The target was a CHRD domain-containing protein, possibly a single domain of it, and the binder was a 124-residue nanobody (VHH). The site combined strands bearing histidines and other polar groups, neighbouring loops, a small hydrophobic patch and a stretch of helix.

Target sequence: MRIQSLAPTLSALAVSTAFLFASPAMAETVKMKATLDGGQQNPAVTTRGKGTATLTFDTTSKKLSWNVKYSGLSGAATAAHIHGPAAMGENAGVAIPFKGKLKSPIKGSAVLTDAQAADLMAGKDYINVHTAANKDGEIRGQIEKAAAAM

Starting nanobody: QLQLVESGGGLVQAGGSLRLSCTASGRIYGAGWFRQGPGKEREFVASIFVRLEITYYADSVKGRFTISRDNAKNTLYLQMNSLKSEDTAVYYCAKRRANMSSYEYYSADDYDVWGKGTRVTVSS

Predicted complex (target, then binder):
Amino acid sequence: MRIQSLAPTLSALAVSTAFLFASPAMAETVKMKATLDGGQQNPAVTTRGKGTATLTFDTTSKKLSWNVKYSGLSGAATAAHIHGPAAMGENAGVAIPFKGKLKSPIKGSAVLTDAQAADLMAGKDYINVHTAANKDGEIRGQIEKAAAAM
Amino acid sequence: QLQLVESGGGLVQAGGSLRLSCTASGRIYGAGWFRQGPGKEREFVASIFVRLEITYYADSVKGRFTISRDNAKNTLYLQMNSLKSEDTAVYYCAKRRANMSSYEYYSADDYDVWGKGTRVTVSS
């Protein structure tokens, strides 16, 4: 008589094989934030300008998306970027330019290089919003992971 | 204090090639080459932006000159091919001010550290 009960046991072992391809396929999405003001500039800028940013980074695709809201600038924004690598209080060059419209809210996305992604994940990047009166930047905010705030 | 040191200048025949080097004592995010010919104002030649991975060239050197960087050595290069007598000048390496907008690359006023220069003479 054929052993039919072994087939169900092999099916249970096949369930254990399924973990090999399901677990690592999950993309990690990292939520980030920044608070922008003149006091974070170096040297500090006296301004009524303020802003907040939310960002989403996909660690698999390296896609970064941002939404920067601001008000109270001394004039129209002339440029906005992510700068790095730099710690809070240090100045760095442009790493990721924000292309498109600069009126609040500034929305966009970019696919990062490995170097850009490493800097971002290390907390070494800041958002900087430039104006004609403040060519080196009016409001600035260090980018930090939002999920760690809990 | 950041310092920039140029090297590689010299005498070269027209149509020849020369490679300039600029070694920085610290980190650079944006840098460029300027030149000053006899009796002329200093003029823009080329610039590079490190994290942007973008280069810019003056129209007079496009297709003949290449700016590049060795990340491991903090060294900026200018490869100059098909040299002309009009390329005779003192060549200066310069660093952009940190925190600058990236899109105004040609103005000397946006560069805050300068090398002492290296002379290039192109003979006919």
């Amino acid at each position: 008589m054929r052993i039919q009960s072994l087939a169900p046991t092999l099916s249970a072992l096949a369930v254990s094989t399924a973990f090999l391809f399901a677990s690592p396929a999950m993309a990690e999405t990292v939520k980030m934030k920044a608070t922008l003001d003149g006091g974070q500039q170096n040297p500090a800028v006296t301004t009524r300008g303020k802003g907040t940013a939310t960002l989403t980074f996909d660690t698999t695709s390296k896609k970064l998306s941002w939404n920067v809201k601001y008000s109270g600038l001394s004039g129209a924004a002339t440029a906005a970027h992510i700068h790095g690598p730099a710690a809070m209080g240090e100045n760095a060059g442009v790493a990721i330019p924000f292309k498109g419209k600069l009126k609040s809210p500034i929305k966009g996305s970019a696919v990062l290089t490995d170097a850009q992604a490493a800097d971002l994940m290390a907390g070494k990047d800041y958002i900087n919003v430039h104006t004609a009166a403040n060519k080196d930047g009016e409001i600035r905010g260090q980018i930090e992971k939002a999920a760690a705030a809990m | 204090q950041l310092q920039l040191v140029e090297s590689g200048g010299g005498l070269v025949q027209a149509g020849g090639s020369l490679r300039l080097s600029c070694t920085a004592s610290g980190r650079i995010y944006g840098a460029g080459w300027f030149r000053q010919g006899p009796g002329k104002e200093r003029e823009f030649v080329a610039s590079i932006f490190v994290r942007l991975e973008i280069t810019y060239y003056a129209d007079s050197v496009k297709g003949r000159f290449t700016i590049s960087r060795d990340n491991a050595k903090n060294t900026l290069y200018l490869q100059m091919n098909s040299l002309k007598s009009e390329d005779t000048a003192v060549y200066y390496c310069a660093k952009r001010r940190a925190n600058m907008s990236s899109y105004e690359y040609y103005s000397a006023d946006d560069y805050d550290v300068w090398g002492k220069g290296t002379r290039v003479t192109v003979s006919s």

All structures and shifts in binding were computed, and none was measured at the bench. Residues are numbered sequentially along each chain, not by an antibody scheme. Each mutant was made from, and compared with, the best design up to that point, called the parent.

L52M changed binder Leu52, which rested against Val94 and Pro97 of the target. Compared with the starting nanobody, it was predicted to enhance affinity, and the mutant became the parent. Met52 kept those contacts and also reached target Ala95. Next to it, binder Glu53 settled against target Thr113, although binder Arg97 lost its salt bridge to target Asp136. The longer, unbranched methionine probably followed the hydrophobic patch more closely than leucine could.

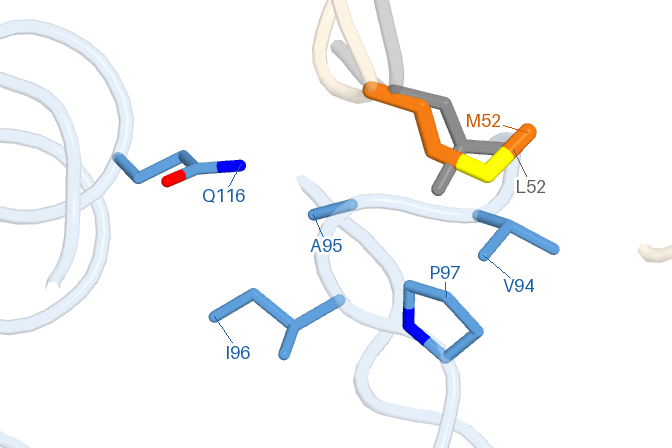
L52M beside target Val94, Ala95 and Pro97, with the old side chain in gray, the new one in orange and target residues in blue. Each close-up shows one of several predicted models, with close polar atoms joined by dashes; the description keeps to bonds found in a majority of the models.

R51Y replaced binder Arg51, which lay against target Pro85, Ala95 and Ala115, formed a salt bridge with Asp119 and hydrogen-bonded through its backbone to Gln116. Modelling suggested that the change greatly loosened binding, so the parent was kept. No reliable placement emerged for the mutant. Tyrosine cannot pair a positive charge with Asp119, and its stiff ring may have fitted poorly where the flexible arginine had lain.

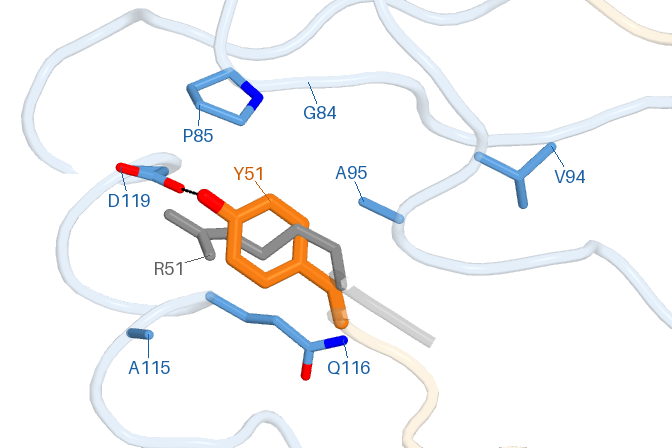
R51Y among target Pro85, Ala95, Ala115, Gln116 and Asp119.

M52I altered binder Met52, which spanned target Val94, Ala95 and Pro97. Predicted binding strength seemed far lower than for the parent, and methionine stayed. The complex was too uncertain to assign contacts to Ile52. Since both residues are hydrophobic, shape was the likelier cause: isoleucine is shorter and branches right beside the backbone, which leaves it less able to adapt to a surface.

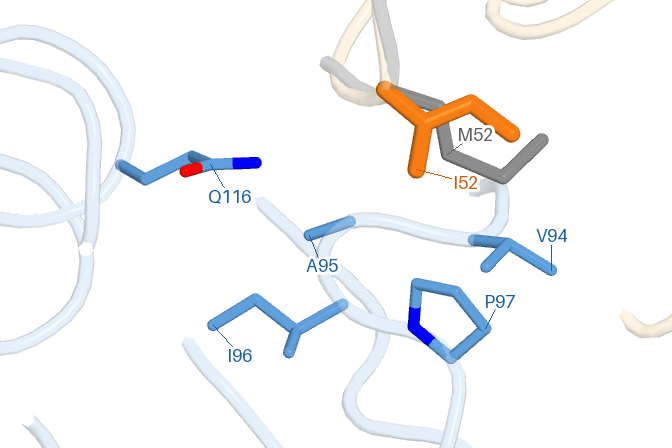
M52I next to target Val94, Ala95 and Pro97.

Y106L changed binder Tyr106, which had no consistent contact with the target. It was expected to weaken the complex severely and was not kept. The mutant could not be positioned with confidence, and the parent's contacts did not explain the loss. One possibility is that the ring supported the conformation of the long CDR3 loop.

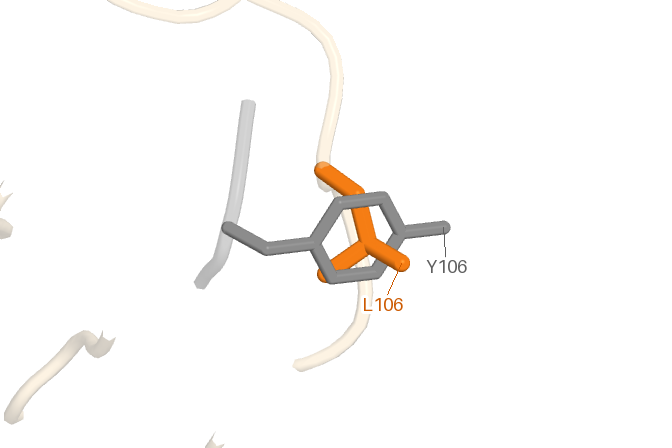
Y106L, with no target residue near enough to be drawn.

S101Y replaced binder Ser101, which touched target His130 and made a backbone hydrogen bond to target His81. The change was predicted to reduce affinity relative to the parent, which was retained. Where Tyr101 would sit remained uncertain, but a bulky ring may have been hard to accommodate in the space serine occupied beside the histidines.

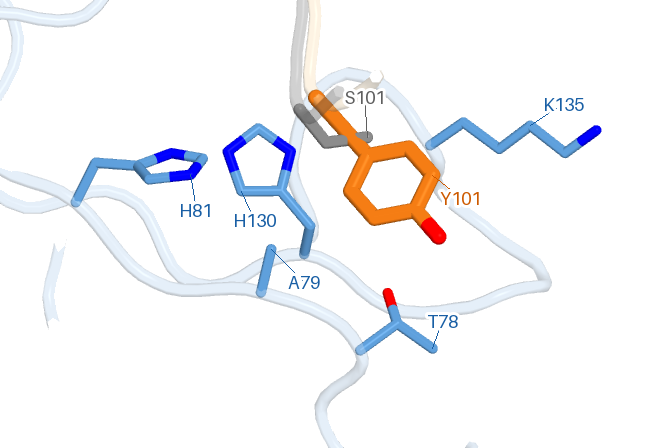
S101Y near target Ala79, His81, His130 and Lys135.

Y105V changed binder Tyr105, another CDR3 residue without a lasting target contact. The modelled complex suggested looser binding than the parent's, and the change was dropped. Val105 made no regular contact either. Binder Tyr103 came to lie against target Val94, while binder Ser101 lost its backbone hydrogen bond to target His81, so the effect probably arose through a rearrangement of the loop.

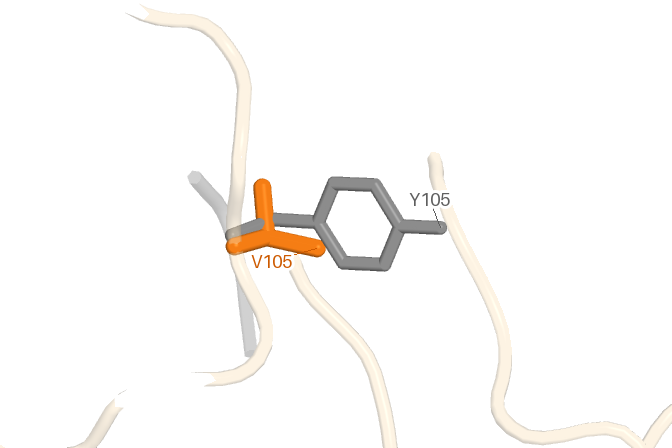
Y105V, with no target residue within drawing distance.

N99P replaced binder Asn99, which sat against target Asn91 and Asp136 and hydrogen-bonded to Tyr126, Asn128 and the backbone of Asp136. Its own backbone also bonded to that of target Ala92. Computed binding strength appeared far below the parent's, so asparagine remained. The mutant had no trustworthy binding geometry. Proline lacks both the side-chain amide and a backbone NH, and presumably could not sustain this polar network.

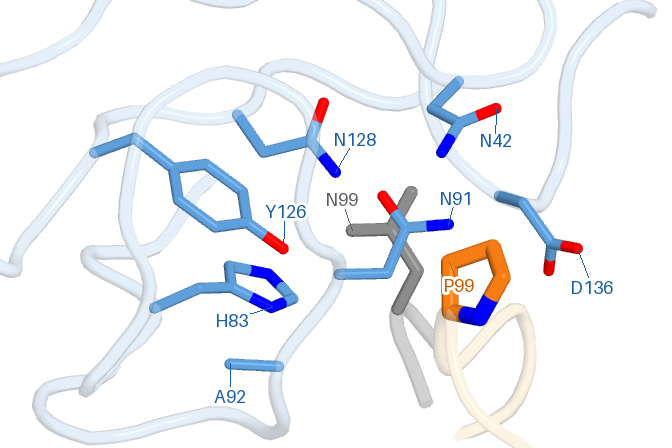
N99P, overlaid on the parent's pose, among target Asn91, Ala92, Tyr126, Asn128 and Asp136.

Y103E changed binder Tyr103, which had no persistent target contact in the parent. It was expected to strengthen the complex, and L52M/Y103E became the parent. Glu103 hydrogen-bonded to target His81, and the salt bridge from binder Arg97 to target Asp136 returned. In exchange, binder Ser101 lost its backbone bond to His81, binder Arg27 its bond to the backbone of target Pro85, and binder Tyr29 its contact with target Gly84. A carboxylate is a good partner for a histidine NH, and this pairing, together with the restored salt bridge, probably outweighed the losses.

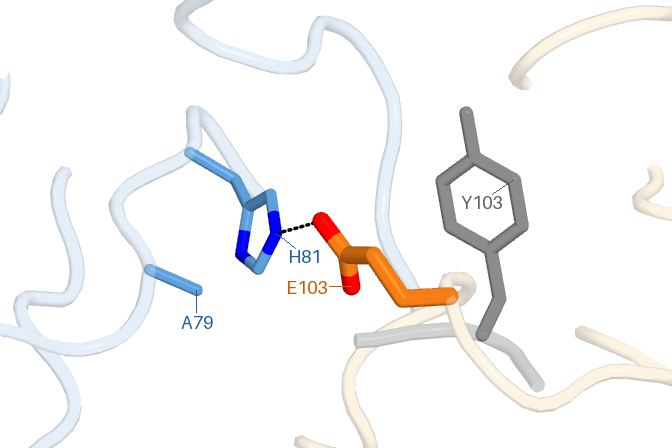
Y103E beside target Ala79 and His81, with the earlier binder overlaid on the mutant's pose.

N99L again changed binder Asn99, which in this parent hydrogen-bonded to target Asn91 and Tyr126, lay against Asn91 and Asp136, and kept its backbone bond with Ala92. The mutant was predicted to lose much of the parent's affinity and was set aside. Its contacts could not be reliably determined. Leucine resembles asparagine in size and branching but has no polar side-chain atoms, which pointed to the amide's hydrogen bonds as the important feature.

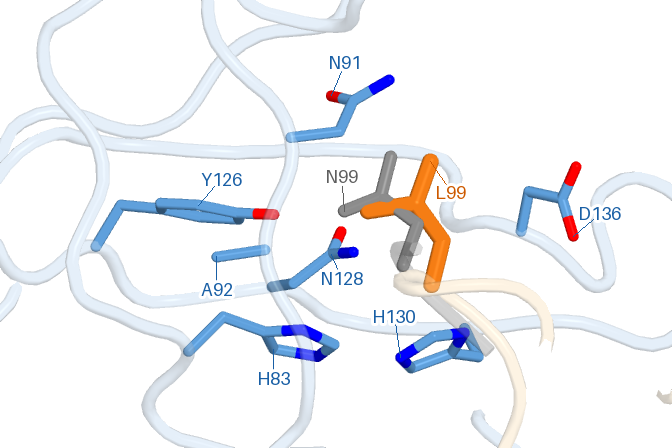
N99L surrounded by target Asn91, Ala92, Tyr126, Asn128 and Asp136.

M52L put the starting leucine back in place of binder Met52, which covered target Val94, Ala95 and Pro97. The modelled complex suggested that this loosened binding, and the parent stood. Leu52 touched Val94 and Pro97 but missed Ala95, and binder Glu53 lost both its packing and its hydrogen bond with target Thr113. This mirrored the first mutant and supported the idea that methionine helped seat its neighbour as well as itself.

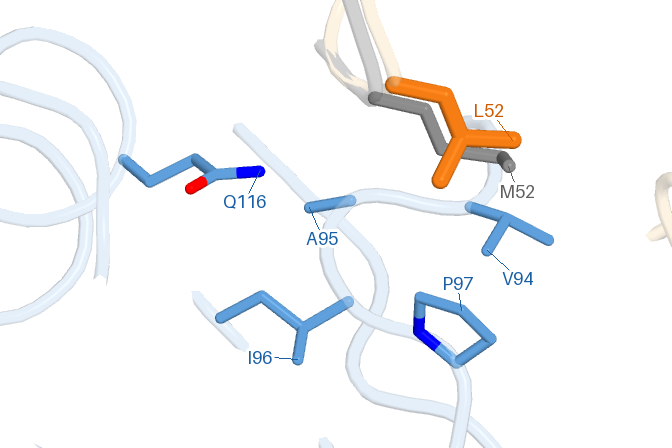
M52L alongside target Val94, Ala95 and Pro97.

N99M put methionine in place of binder Asn99, the residue engaging target Asn91, Ala92, Tyr126 and Asp136. Binding strength seemed far lower than the parent's in the prediction, and the change was discarded. Met99 retained only a contact with Asp136. Binder Ala98 also came away from target Asn91, and binder Glu103 lost its bond to target His81. As with proline and leucine, the likely problem was a nonpolar side chain among groups that needed hydrogen-bond partners.

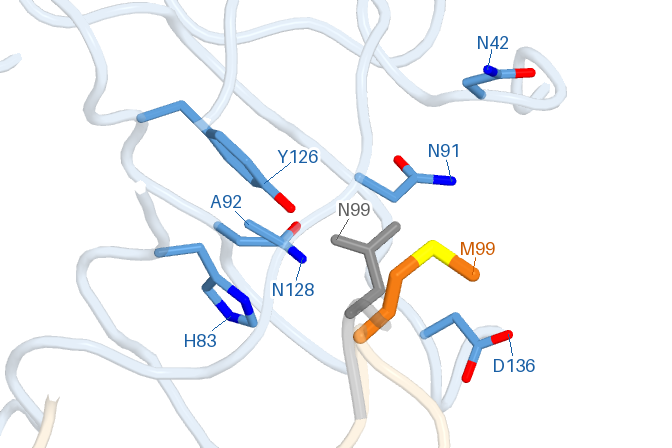
N99M with target Asn91, Ala92, Tyr126, Asn128 and Asp136.

S102M enlarged binder Ser102, which lay against target Val94. It was expected to weaken the complex, so serine was kept. Met102 only grazed target His81 and Val94. Binder Ser101 gained a contact with target His130, but binder Glu53 parted from target Thr113 and binder Glu103 no longer bonded to His81. The longer side chain may have shifted the nanobody without adding useful packing of its own.

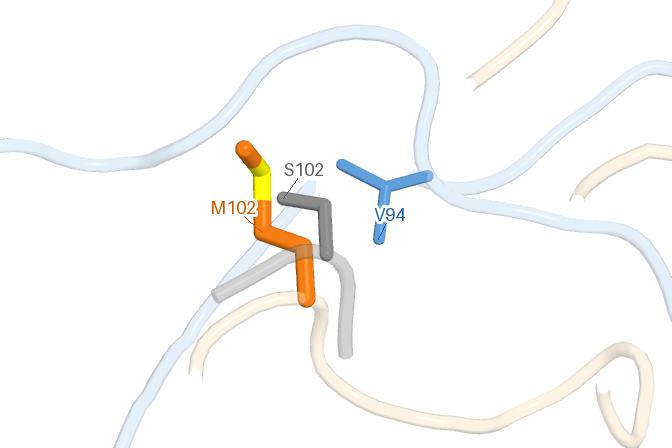
S102M next to target Val94.

Y29T changed binder Tyr29, in CDR1, which lay across target Pro85, Ala92 and Gly93 and hydrogen-bonded to the Pro85 backbone. Compared with the parent, it was predicted to reduce affinity, and it was not carried forward. Thr29 made a hydrogen bond to the backbone of Gly93, but the packing disappeared, as did the bond between binder Glu103 and target His81. Threonine was probably too small to cover the loop surface that the ring had occupied.

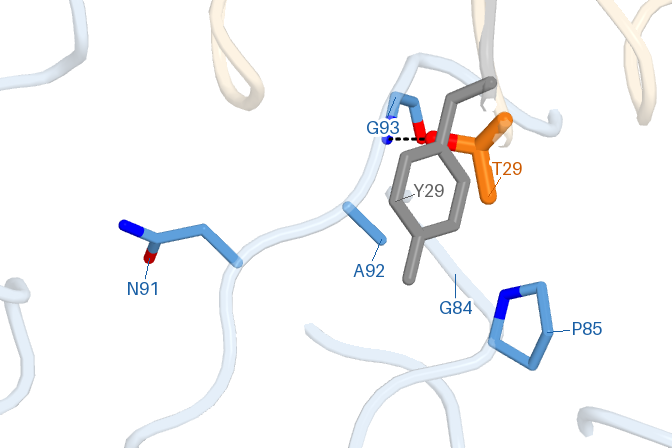
Y29T near target Pro85, Ala92 and Gly93.

R96P replaced binder Arg96, which sat at the beginning of CDR3 with no stable target contact. The modelled complex suggested tighter binding, and L52M/R96P/Y103E became the parent. Pro96 had no steady contact either, but binder Ala98 gained a backbone-to-backbone hydrogen bond with target Gly93, and binder Asp110 formed a salt bridge with target Lys135. Binder Tyr29 drew away from target Ala92 and Gly93, and binder Asn99 lost its backbone bond with Ala92. Proline restricts backbone rotation, so it may have held the loop in a shape better suited to the site.

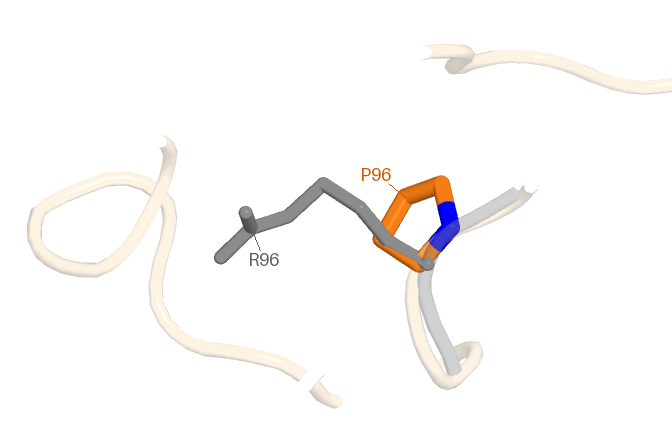
R96P, with no target residue close enough to show.

E104W changed binder Glu104, which only brushed target Lys135. It was expected to leave the strength of the complex about unchanged, and the parent was retained. Trp104 leaned against Lys135. An indole ring can pack along a lysine side chain, but any benefit may have been offset by removing a negative charge near that lysine.

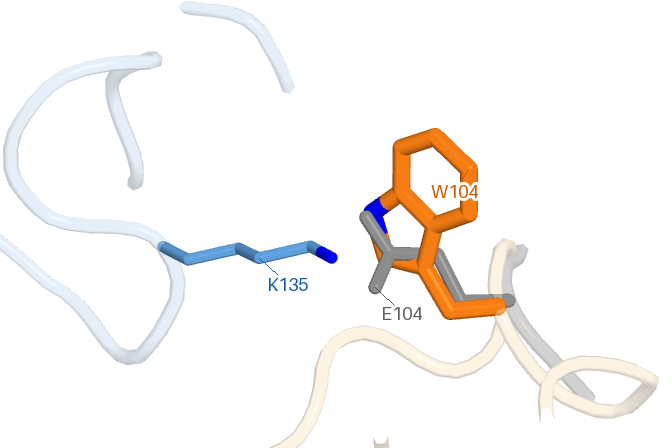
E104W beside target Lys135.

The best design overall was L52M/R96P/Y103E. It was predicted to bind far better than the starting nanobody, and its interface was modelled with confidence.

Final nanobody: QLQLVESGGGLVQAGGSLRLSCTASGRIYGAGWFRQGPGKEREFVASIFVRMEITYYADSVKGRFTISRDNAKNTLYLQMNSLKSEDTAVYYCAKPRANMSSEEYYSADDYDVWGKGTRVTVSS

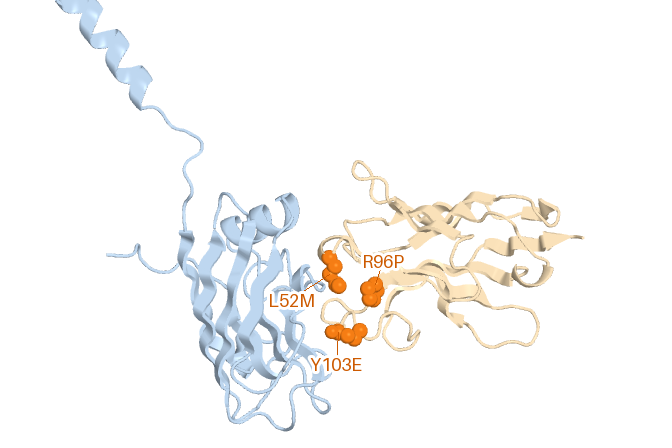
The whole final complex, with the target in pale blue, the binder in pale orange and the side chains changed by L52M/R96P/Y103E as orange spheres.

On the hydrophobic part of the site, the predictions favored a flexible, unbranched methionine at binder position 52 to cover target Val94, Ala95 and Pro97. Flanking it, binder Arg51 supplied a long, positively charged partner for target Asp119, and binder Glu53 rested on target Thr113. An aromatic ring at binder position 29 suited target Pro85.

On the polar part, they favored an asparagine amide at binder position 99 for target Asn91 and Tyr126, and a glutamate at 103 for target His81. Binder Ala98 lay along target Asn91, Ala92 and Gly93, while binder Arg97 and Asp110 paired with target Asp136 and Lys135, respectively. Within the same binder loop, proline was preferred at 96 and small serines at 101 and 102, whereas 104 accepted either glutamate or tryptophan.

The predictions argued against nonpolar replacements at binder position 99, branched side chains at 52, tyrosine at 51, threonine at 29 and added bulk at 101 or 102. They also disfavored trading binder Tyr105 or Tyr106 for a smaller aliphatic residue, even though neither tyrosine consistently touched the target.